# Designing a minibinder against restriction endonuclease subunit S

Our target is restriction endonuclease subunit S, or possibly one domain of it.

Target sequence: MKSNYKKIGAFVRQVSSRNTDLSVTNLKGININKEFMPSVANINGTDLSKYKVVNKGQFAFNPMHVGRDEMLPISLWLEDEPIIVSPAYIVFEIIDQSILDPKYLMMWCSRSEFDRNCWFTTDSSVRGGFSWEDFCDIEIPIYSPSYQNKIIKEYNHIVSLIECNQQTNLKRLCCINIQKLSSPQSIQI

Starting minibinder: RERLSEEEREAAMERYFGGDDDDPFLSSLDPASIDYRLRALARIFDTDKLWRALAAFRRAWRRLRR

In silico complex, binder last:
């Protein structure tokens, strides 16, 4: 084990806020791309007051099908308006965001190696499934907050250069590529 | 996709993030810088999103040169 690797469980706490007043109507699931999406489940006759609320800055994951899917559907909610997820989901939050940035944790949860760890844990679990305790035992490198921020800033910057409006992105890539044509050795497969 | 060992990943992180914050190559909009940064991050984090972003960037780049 690397010296800066720590268990995720040291930095998070499970939350279980229920939609008892039915004030939240925005029902989401999490897809294989680790994004919240509108739920397609038939909820007629379902008691939505038992559904779990996910607030800004909180994570949710679905532990139910990790063995089948070979990945953990997990995502971070960053919008101001709360959502609800089914009671099967686990909802959690970062205890102290000045020590572990939620966006940094989400980047690590997006790695293929993270999913392989979840899958291996499911296969070796005494209870035969994936649990909150299994998630908490996964280890990630905990760098200083400034280094976490450096990583997050670089990721967001480079992705924004590609994910802008498609016409705008193509124009910017074209301008970059015109400059690149004076340096053909930069081209890779 | 190339899968890095933990030792290779840590070395790649130090090489990529361990330098001065003022590195002019890492702030450049030159296509070589963009390709390097996308590939480095895709190798370090190994996420589908990053590999797709790299592939999309390279496709747009090839179309411009056609």
């Amino acid at each position: 084990m690397k010296s800066n690797y720590k268990k995720i469980g040291a930095f998070v706490r499970q939350v279980s806020s229920r939609n008892t007043d039915l004030s939240v109507t925005n029902l989401k699931g999490i897809n294989i791309n680790k994004e919240f999406m509108p739920s397609v489940a038939n909820i007629n006759g379902t008691d939505l007051s038992k559904y779990k609320v996910v607030n800004k800055g909180q994570f949710a994951f679905n532990p139910m099908h990790v063995g089948r899917d070979e990945m953990l559907p997990i995502s971070l909610w960053l919008e101001d308006e709360p959502i609800i997820v089914s009671p099967a989901y686990i909802v959690f939050e970062i205890i102290d965001q000045s020590i572990l940035d939620p966006k940094y944790l989400m980047m690590w949860c997006s790695r293929s190696e993270f999913d392989r760890n979840c899958w291996f844990t499911t296969d070796s679990s005494v209870r035969g499934g994936f649990s909150w305790e299994d998630f908490c035992d996964i280890e990630i490198p905990i760098y200083s907050p400034s280094y976490q921020n450096k990583i997050i800033k670089e990721y967001n910057h480079i992705v924004s250069l590609i994910e802008c409006n498609q016409q705008t992105n193509l124009k910017r890539l074209c301008c970059i590529n015109i400059q690149k044509l004076s340096s053909p050795q930069s081209i890779q497969i | 996709r190339e899968r890095l060992s933990e030792e290779e990943r840590e070395a790649a992180m130090e090489r990529y993030f361990g330098g001065d914050d003022d590195d002019p190559f890492l702030s450049s909009l030159d296509p070589a810088s963009i390709d390097y940064r996308l590939r480095a991050l895709a190798r370090i984090f190994d996420t589908d999103k990053l590999w797709r972003a790299l592939a999309a960037f390279r496709r747009a780049w090839r179309r411009l040169r056609r």

Every structure and binding outcome we discuss comes from computational prediction, not from measurement.

## 1. K49R

We begin with K49R, which is predicted to be helpful. Lys49, in the binder's third helix, forms a salt bridge with the target's Glu163. Arginine keeps that bridge and also leans against the target's Val159, so its longer side chain probably adds packing at no cost in charge pairing. This mutant becomes the baseline.

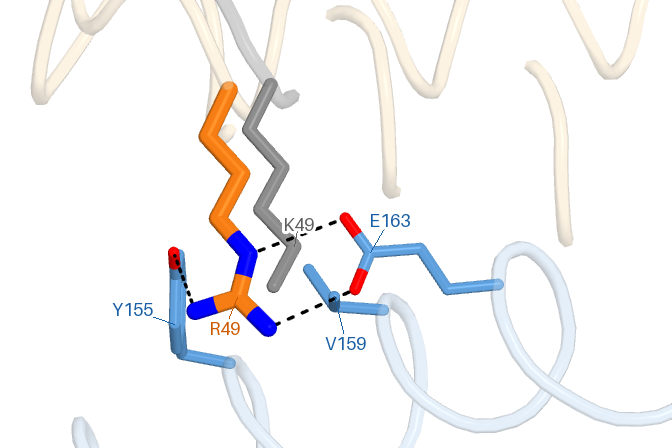
K49R beside the target's Tyr155, Val159 and Glu163, with the old side chain in gray, the new one in orange and target residues in blue. Throughout, dashed lines are the polar contacts of just the one model drawn; the text follows the consensus of the predictions, so the two can differ.

## 2. F25K, R37Q and A60G

Together, F25K, R37Q and A60G are predicted to be very harmful. In the binder's second helix, Arg37 pairs with the target's Glu154 and rests on Ile158, and glutamine does neither. In the third helix, Gly60 gives up alanine's contact with the target's Leu170. Lys25, in a loop, does reach the target's Glu154, but the whole binder shifts position. We cannot divide the blame, and the baseline stands.

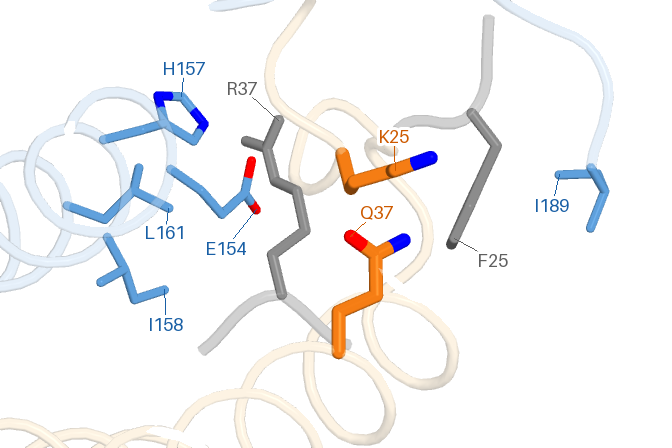
R37Q and F25K with the target's Glu154, His157, Ile158 and Leu161.

## 3. G19Q and P31A

The pair G19Q and P31A is predicted to be helpful. Binder loop position 19 makes no lasting contact before or after. Pro31, in the second helix, only grazes the target's Leu173 and Asn177, whereas alanine settles against Asn177 with a backbone hydrogen bond. Unlike proline, alanine has a backbone NH to offer, which may matter, though neither substitution is tested alone. We carry both forward.

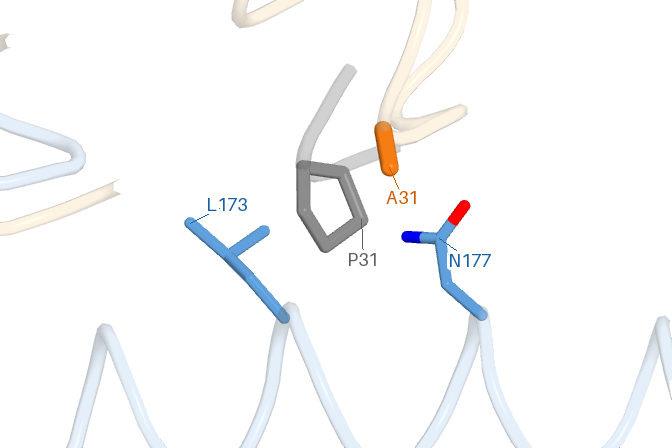
P31A near the target's Leu173 and Asn177.

## 4. R9Y

R9Y is predicted to be strongly harmful. Arg9, in the binder's first helix, hydrogen-bonds to the target's Tyr5 and lies against Trp108, close to the positive Arg111. You might expect that removing the charge clash would pay. Tyrosine even keeps Trp108 and finds a hydrogen bond to the target's Tyr143. But the bond to Tyr5 goes, as does the one from the binder's Glu6, suggesting that this polar network outweighs the repulsion. Arginine stays.

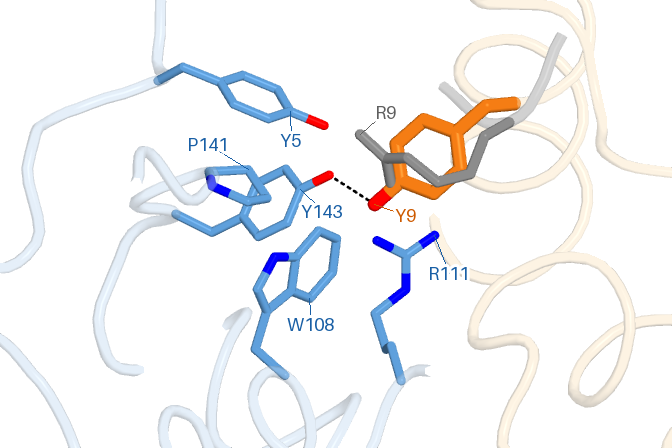
R9Y among the target's Tyr5, Trp108, Arg111 and Tyr143.

## 5. F17T

Next comes F17T, predicted to be severely harmful. Phe17, in the binder's first helix, nestles among the target's Tyr147, Lys150, Ile151 and Glu154, with a backbone hydrogen bond to Lys150. With threonine, the binder can no longer be placed reliably on the target. The ring probably anchors this helix by covering a surface that a small, polar side chain cannot. We keep phenylalanine.

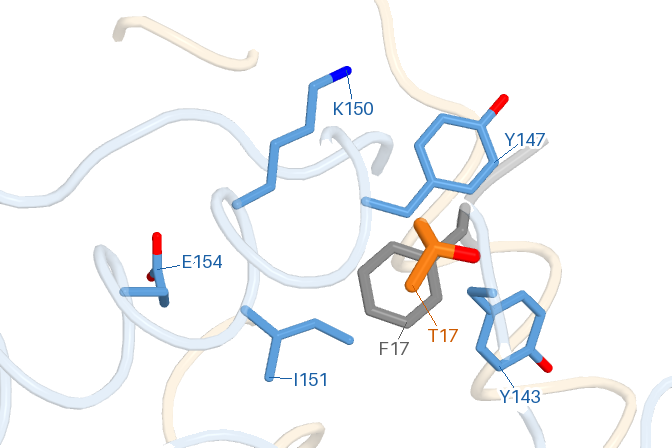
F17T with the target's Tyr147, Lys150, Ile151 and Glu154.

## 6. E10Y and M13E

Combining E10Y and M13E, both in the binder's first helix, is predicted to be very harmful. Glu10 lies against the target's Lys2, while tyrosine merely brushes Met1 and Tyr143. Met13 spans the target's Tyr143, Tyr147 and Ile151, but glutamate holds only Tyr143, albeit with a hydrogen bond. A charge on that largely nonpolar patch is a plausible cause, though Tyr10 may share the blame. Neither is kept.

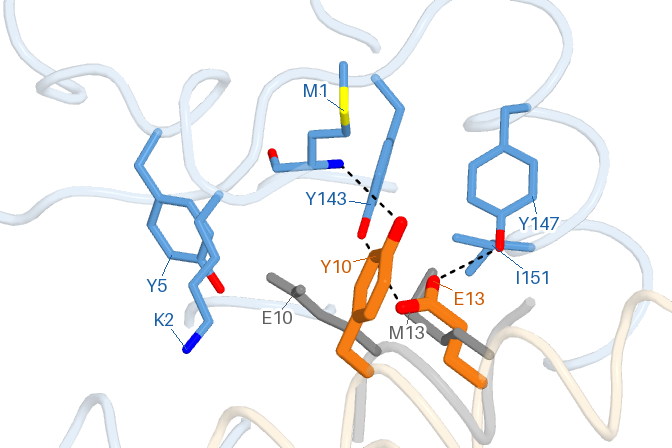
M13E and E10Y with the target's Met1, Lys2, Tyr143, Tyr147 and Ile151.

## 7. L41V

Conservative as it looks, L41V is predicted to be highly harmful. Leu41, in the binder's second helix, sits against the target's Glu154 and Ile158. Valine only skims Glu154 and Tyr155, and the binder's Leu29, Asp30 and Ala31 lose interactions too. Being hydrophobic is apparently not enough here, and the site seems to need leucine's reach. The baseline is unchanged.

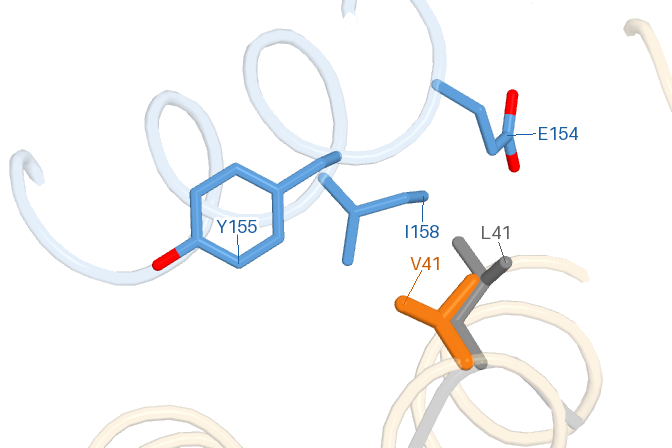
L41V beside the target's Glu154, Tyr155 and Ile158.

## 8. R9H, L29D and R49M

The prediction for R9H, L29D and R49M together is that they are very harmful. The binder's His9 keeps the target's Trp108 but, like tyrosine earlier, loses Tyr5. Leu29, in a binder loop, touches the target's Leu161 and Leu173, and charged aspartate abandons both. The binder's Met49 reaches the target's Val159 and Ile162 but cannot form the salt bridge to Glu163. Any of these losses could matter, and we drop all three substitutions.

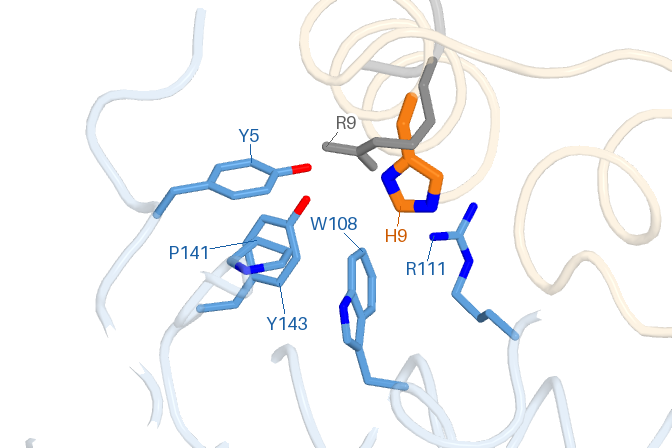
R9H with the target's Tyr5, Trp108, Arg111 and Tyr143.

## 9. L29S

On its own, L29S is predicted to be harmful. The binder's Leu29 loses its contacts with the target's Leu161 and Leu173 and its backbone hydrogen bond to Asn177, and the binder's Ala31 lets go of Asn177 as well. Serine, like aspartate, is short and polar, so I read this as a loop that needs a nonpolar side chain to hold it against the target. Leucine remains.

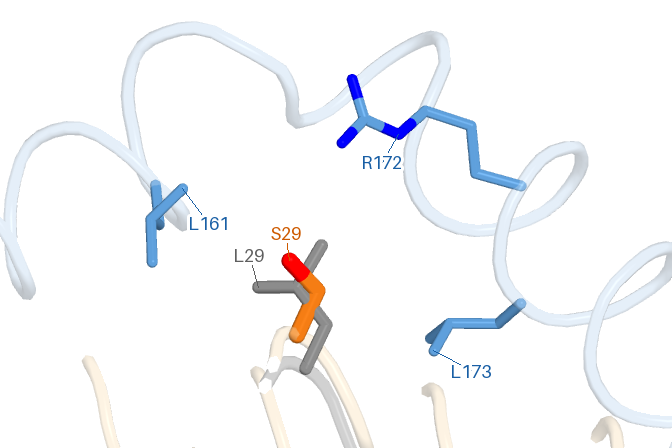
L29S near the target's Leu161, Arg172 and Leu173.

## 10. F17V, A53R and L64I

A mutant with F17V, A53R and L64I is predicted to be severely harmful, and no dependable binding arrangement emerges. In the baseline, the binder's third helix meets the target's Ile162 through Ala53 and Cys174 through Leu64. Either substitution could disturb that fit, but the threonine result makes the loss of the binder's Phe17 ring our leading suspect. We keep none of them.

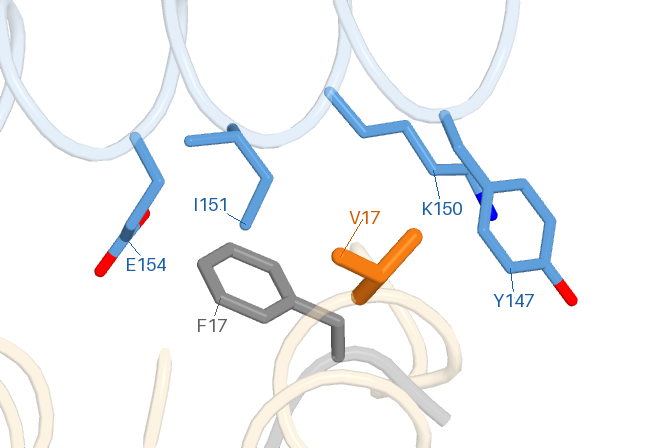
F17V with the target's Tyr147, Lys150, Ile151 and Glu154.

## 11. L29Y and A56P

L29Y with A56P is predicted to be harmful. The binder's Tyr29 keeps the target's Leu161 and adds His157, but gives up Leu173 and Asn177, so extra bulk does not reproduce leucine's fit. Ala56, in the binder's third helix, has only glancing contacts, and proline has none that persist. Proline may also strain that helix, and we cannot separate the two effects. The baseline holds.

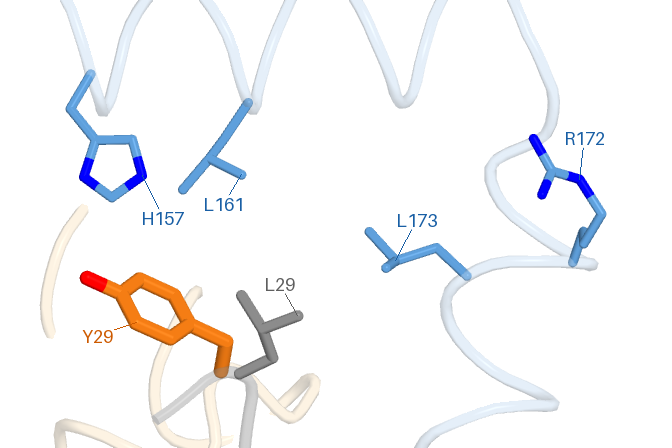
L29Y beside the target's His157, Leu161, Arg172 and Leu173.

## 12. L41E, D46T and L64S

Taken together, L41E, D46T and L64S are predicted to be extremely harmful, leaving the binder's placement unresolved. Glu41 puts a negative charge where the binder's leucine met the target's Ile158 and the already negative Glu154. Binder loop residue Asp46 had hydrogen-bonded to the target's Ser112, and Leu64 had covered Cys174. The charge at 41 is a likely culprit, though unproven, and the set is discarded.

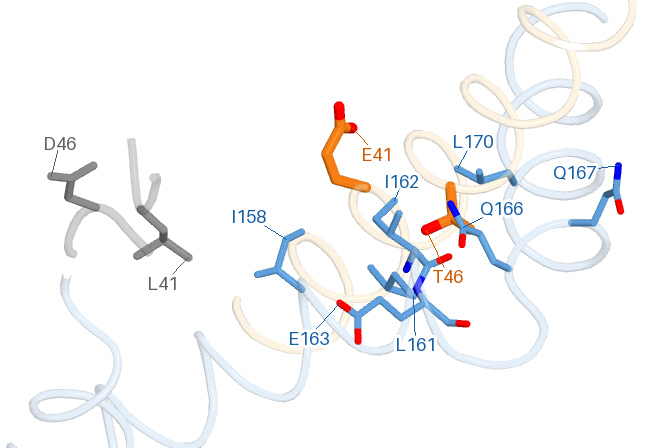
D46T and L41E, with the mutant laid onto the earlier design's pose and the target's Ile158, Leu161, Ile162 and Glu163 among the residues drawn.

## 13. A60R and W61F

Now take A60R and W61F, which are jointly predicted to be harmful. In the binder's third helix, position 60 trades the target's Leu170 for Asn169. Trp61 spreads over the target's Cys174, Asn177, Ile178 and Leu181, whereas the smaller phenylalanine reaches only Leu173. Lost coverage could explain the result, as could a bulky arginine replacing a snug alanine. We stay with the baseline.

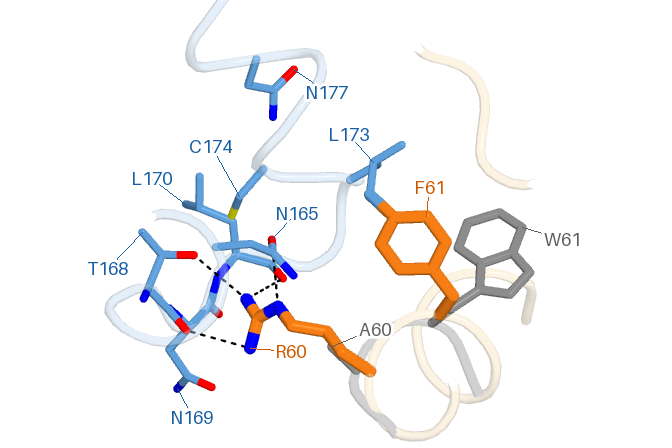
W61F and A60R with the target's Asn169, Leu170, Leu173, Cys174 and Asn177.

## 14. D21S, A31P and T47Q

The combination of D21S, A31P and T47Q is predicted to be helpful. Thr47, in the loop before the binder's third helix, touches the target's Ser110 and Arg111. Glutamine keeps both and extends its amide to hydrogen-bond with the target's Tyr155 and the backbone of Met107. Meanwhile, the binder's Ser21 drops a faint contact with the target's Lys150, and the restored Pro31 gives up Asn177.

Gln47 is the most attractive explanation, though nothing isolates it. Notice, too, that Ala31's contacts prove dispensable in this setting. This mutant is our new baseline.

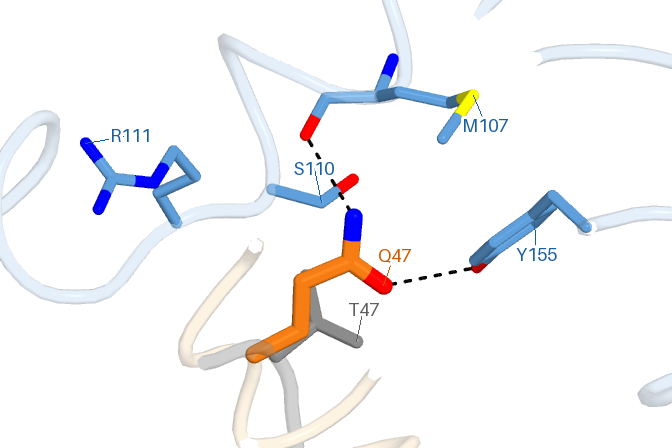
T47Q among the target's Met107, Ser110, Arg111 and Tyr155.

## 15. Y16F, F17E and Y36R

Y16F, F17E and Y36R are predicted to be severely harmful as a group, and the binder finds no credible position. Phe16 lacks the hydroxyl with which the binder's Tyr16 can hydrogen-bond to the target's Glu154, while Glu17 replaces the neighboring ring with a charge. Tyr36, in the binder's second helix, had no persistent contact to lose. Suspicion falls on the first helix, and the baseline stays.

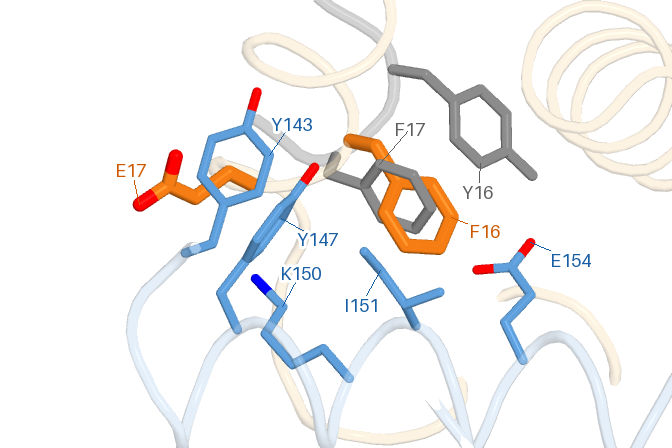
F17E and Y16F with the target's Tyr147, Lys150, Ile151 and Glu154.

## 16. I34V, R37N and L38F

In the binder's second helix, I34V, R37N and L38F are together predicted to be very harmful. Position 34 only brushes the target either way. Asn37 loses the target's Ile158, as glutamine did, and Phe38 meets Ile158 in place of leucine's partner, Ile162. The binder shifts, and its Tyr16 leaves the target's Glu154. The new shapes may seat this helix differently, and we keep none.

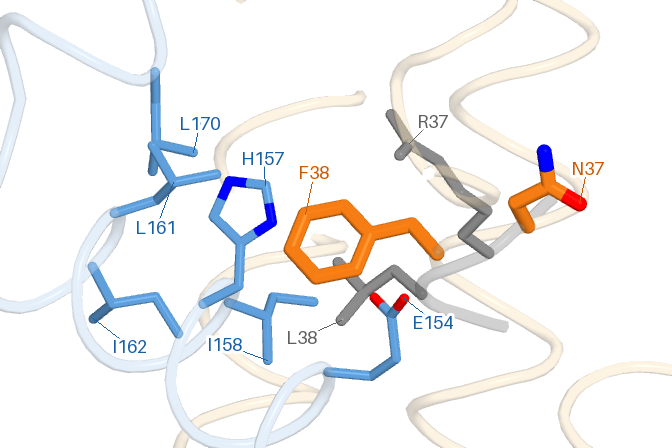
L38F and R37N beside the target's Glu154, Ile158, Leu161 and Ile162.

## 17. F17E

By itself, F17E is predicted to be severely harmful, again with no reliable placement. So this substitution alone suffices to undo the modelled complex. Glutamate might have paired with the target's Lys150, but it would also face Glu154 and the nonpolar Ile151. With threonine and valine in mind, the common thread appears to be the missing ring. The binder keeps Phe17.

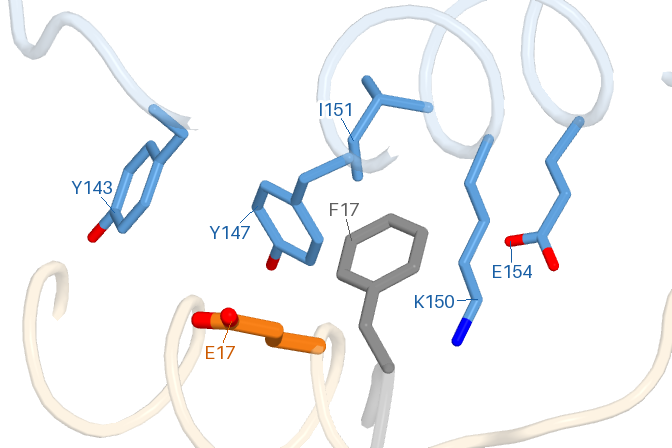
F17E with the target's Tyr143, Tyr147, Lys150, Ile151 and Glu154.

## 18. Y16F and W61R

Pairing Y16F with W61R is predicted to be very harmful. The binder's Phe16 still lies against the target's Glu154 but cannot hydrogen-bond to it. In this baseline, the binder's Trp61 has no stable target contact, and neither does arginine. The missing hydroxyl is the clearest loss, although Arg61 could act indirectly, since the binder's Leu64 also leaves the target's Cys175. We keep the baseline.

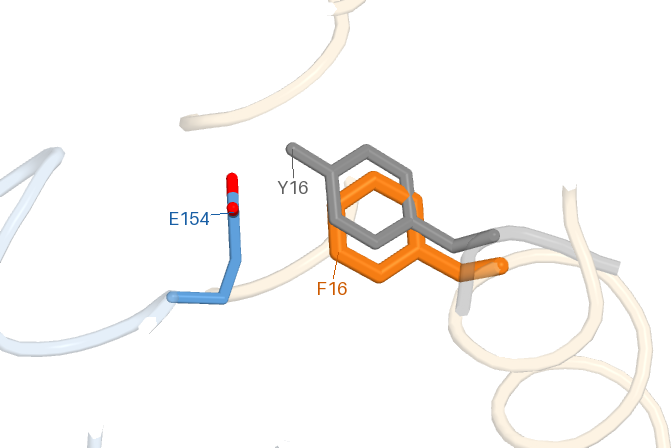
Y16F next to the target's Glu154.

## The resulting design

The best design is mutant 14, which differs from the start by G19Q, D21S, T47Q and K49R. It is predicted to bind far better than the starting minibinder, with a confidently modelled interface.

Final sequence: RERLSEEEREAAMERYFGQDSDDPFLSSLDPASIDYRLRALARIFDQDRLWRALAAFRRAWRRLRR

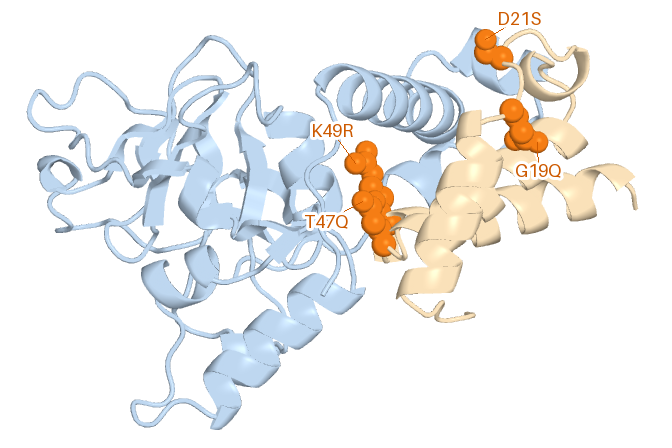
The whole final complex, with the target in pale blue, the binder in pale orange and side chains that differ from the start as orange spheres.

## What the predictions favor

So what does this target want? Above all, the predictions favor nonpolar side chains that fit its helical surface from Tyr147 to Ile162. The binder's Phe17 has the strongest case, followed by Leu41, where even valine falls short. The binder's Met13, Arg37 and Leu38 also lie here, though they are changed only alongside other residues. Phe45, Leu50 and Phe57 extend the binder's nonpolar face but go untested. At binder position 29, leucine is preferred, although it is not among the final design's main contacts.

Around that core, the predictions favor polar groups with enough reach to meet a partner. The binder's Arg9 bonds to the target's Tyr5, and its Arg49 pairs with Glu163. With less direct evidence, they also favor binder Tyr16 against target Glu154, binder Asp46 against target Ser112 and Arg116, and binder Gln47 between target Met107 and Tyr155.

The things to avoid are shrinking the nonpolar anchors, putting acidic side chains in their place, and giving up an established hydrogen bond just to relieve a nearby like charge.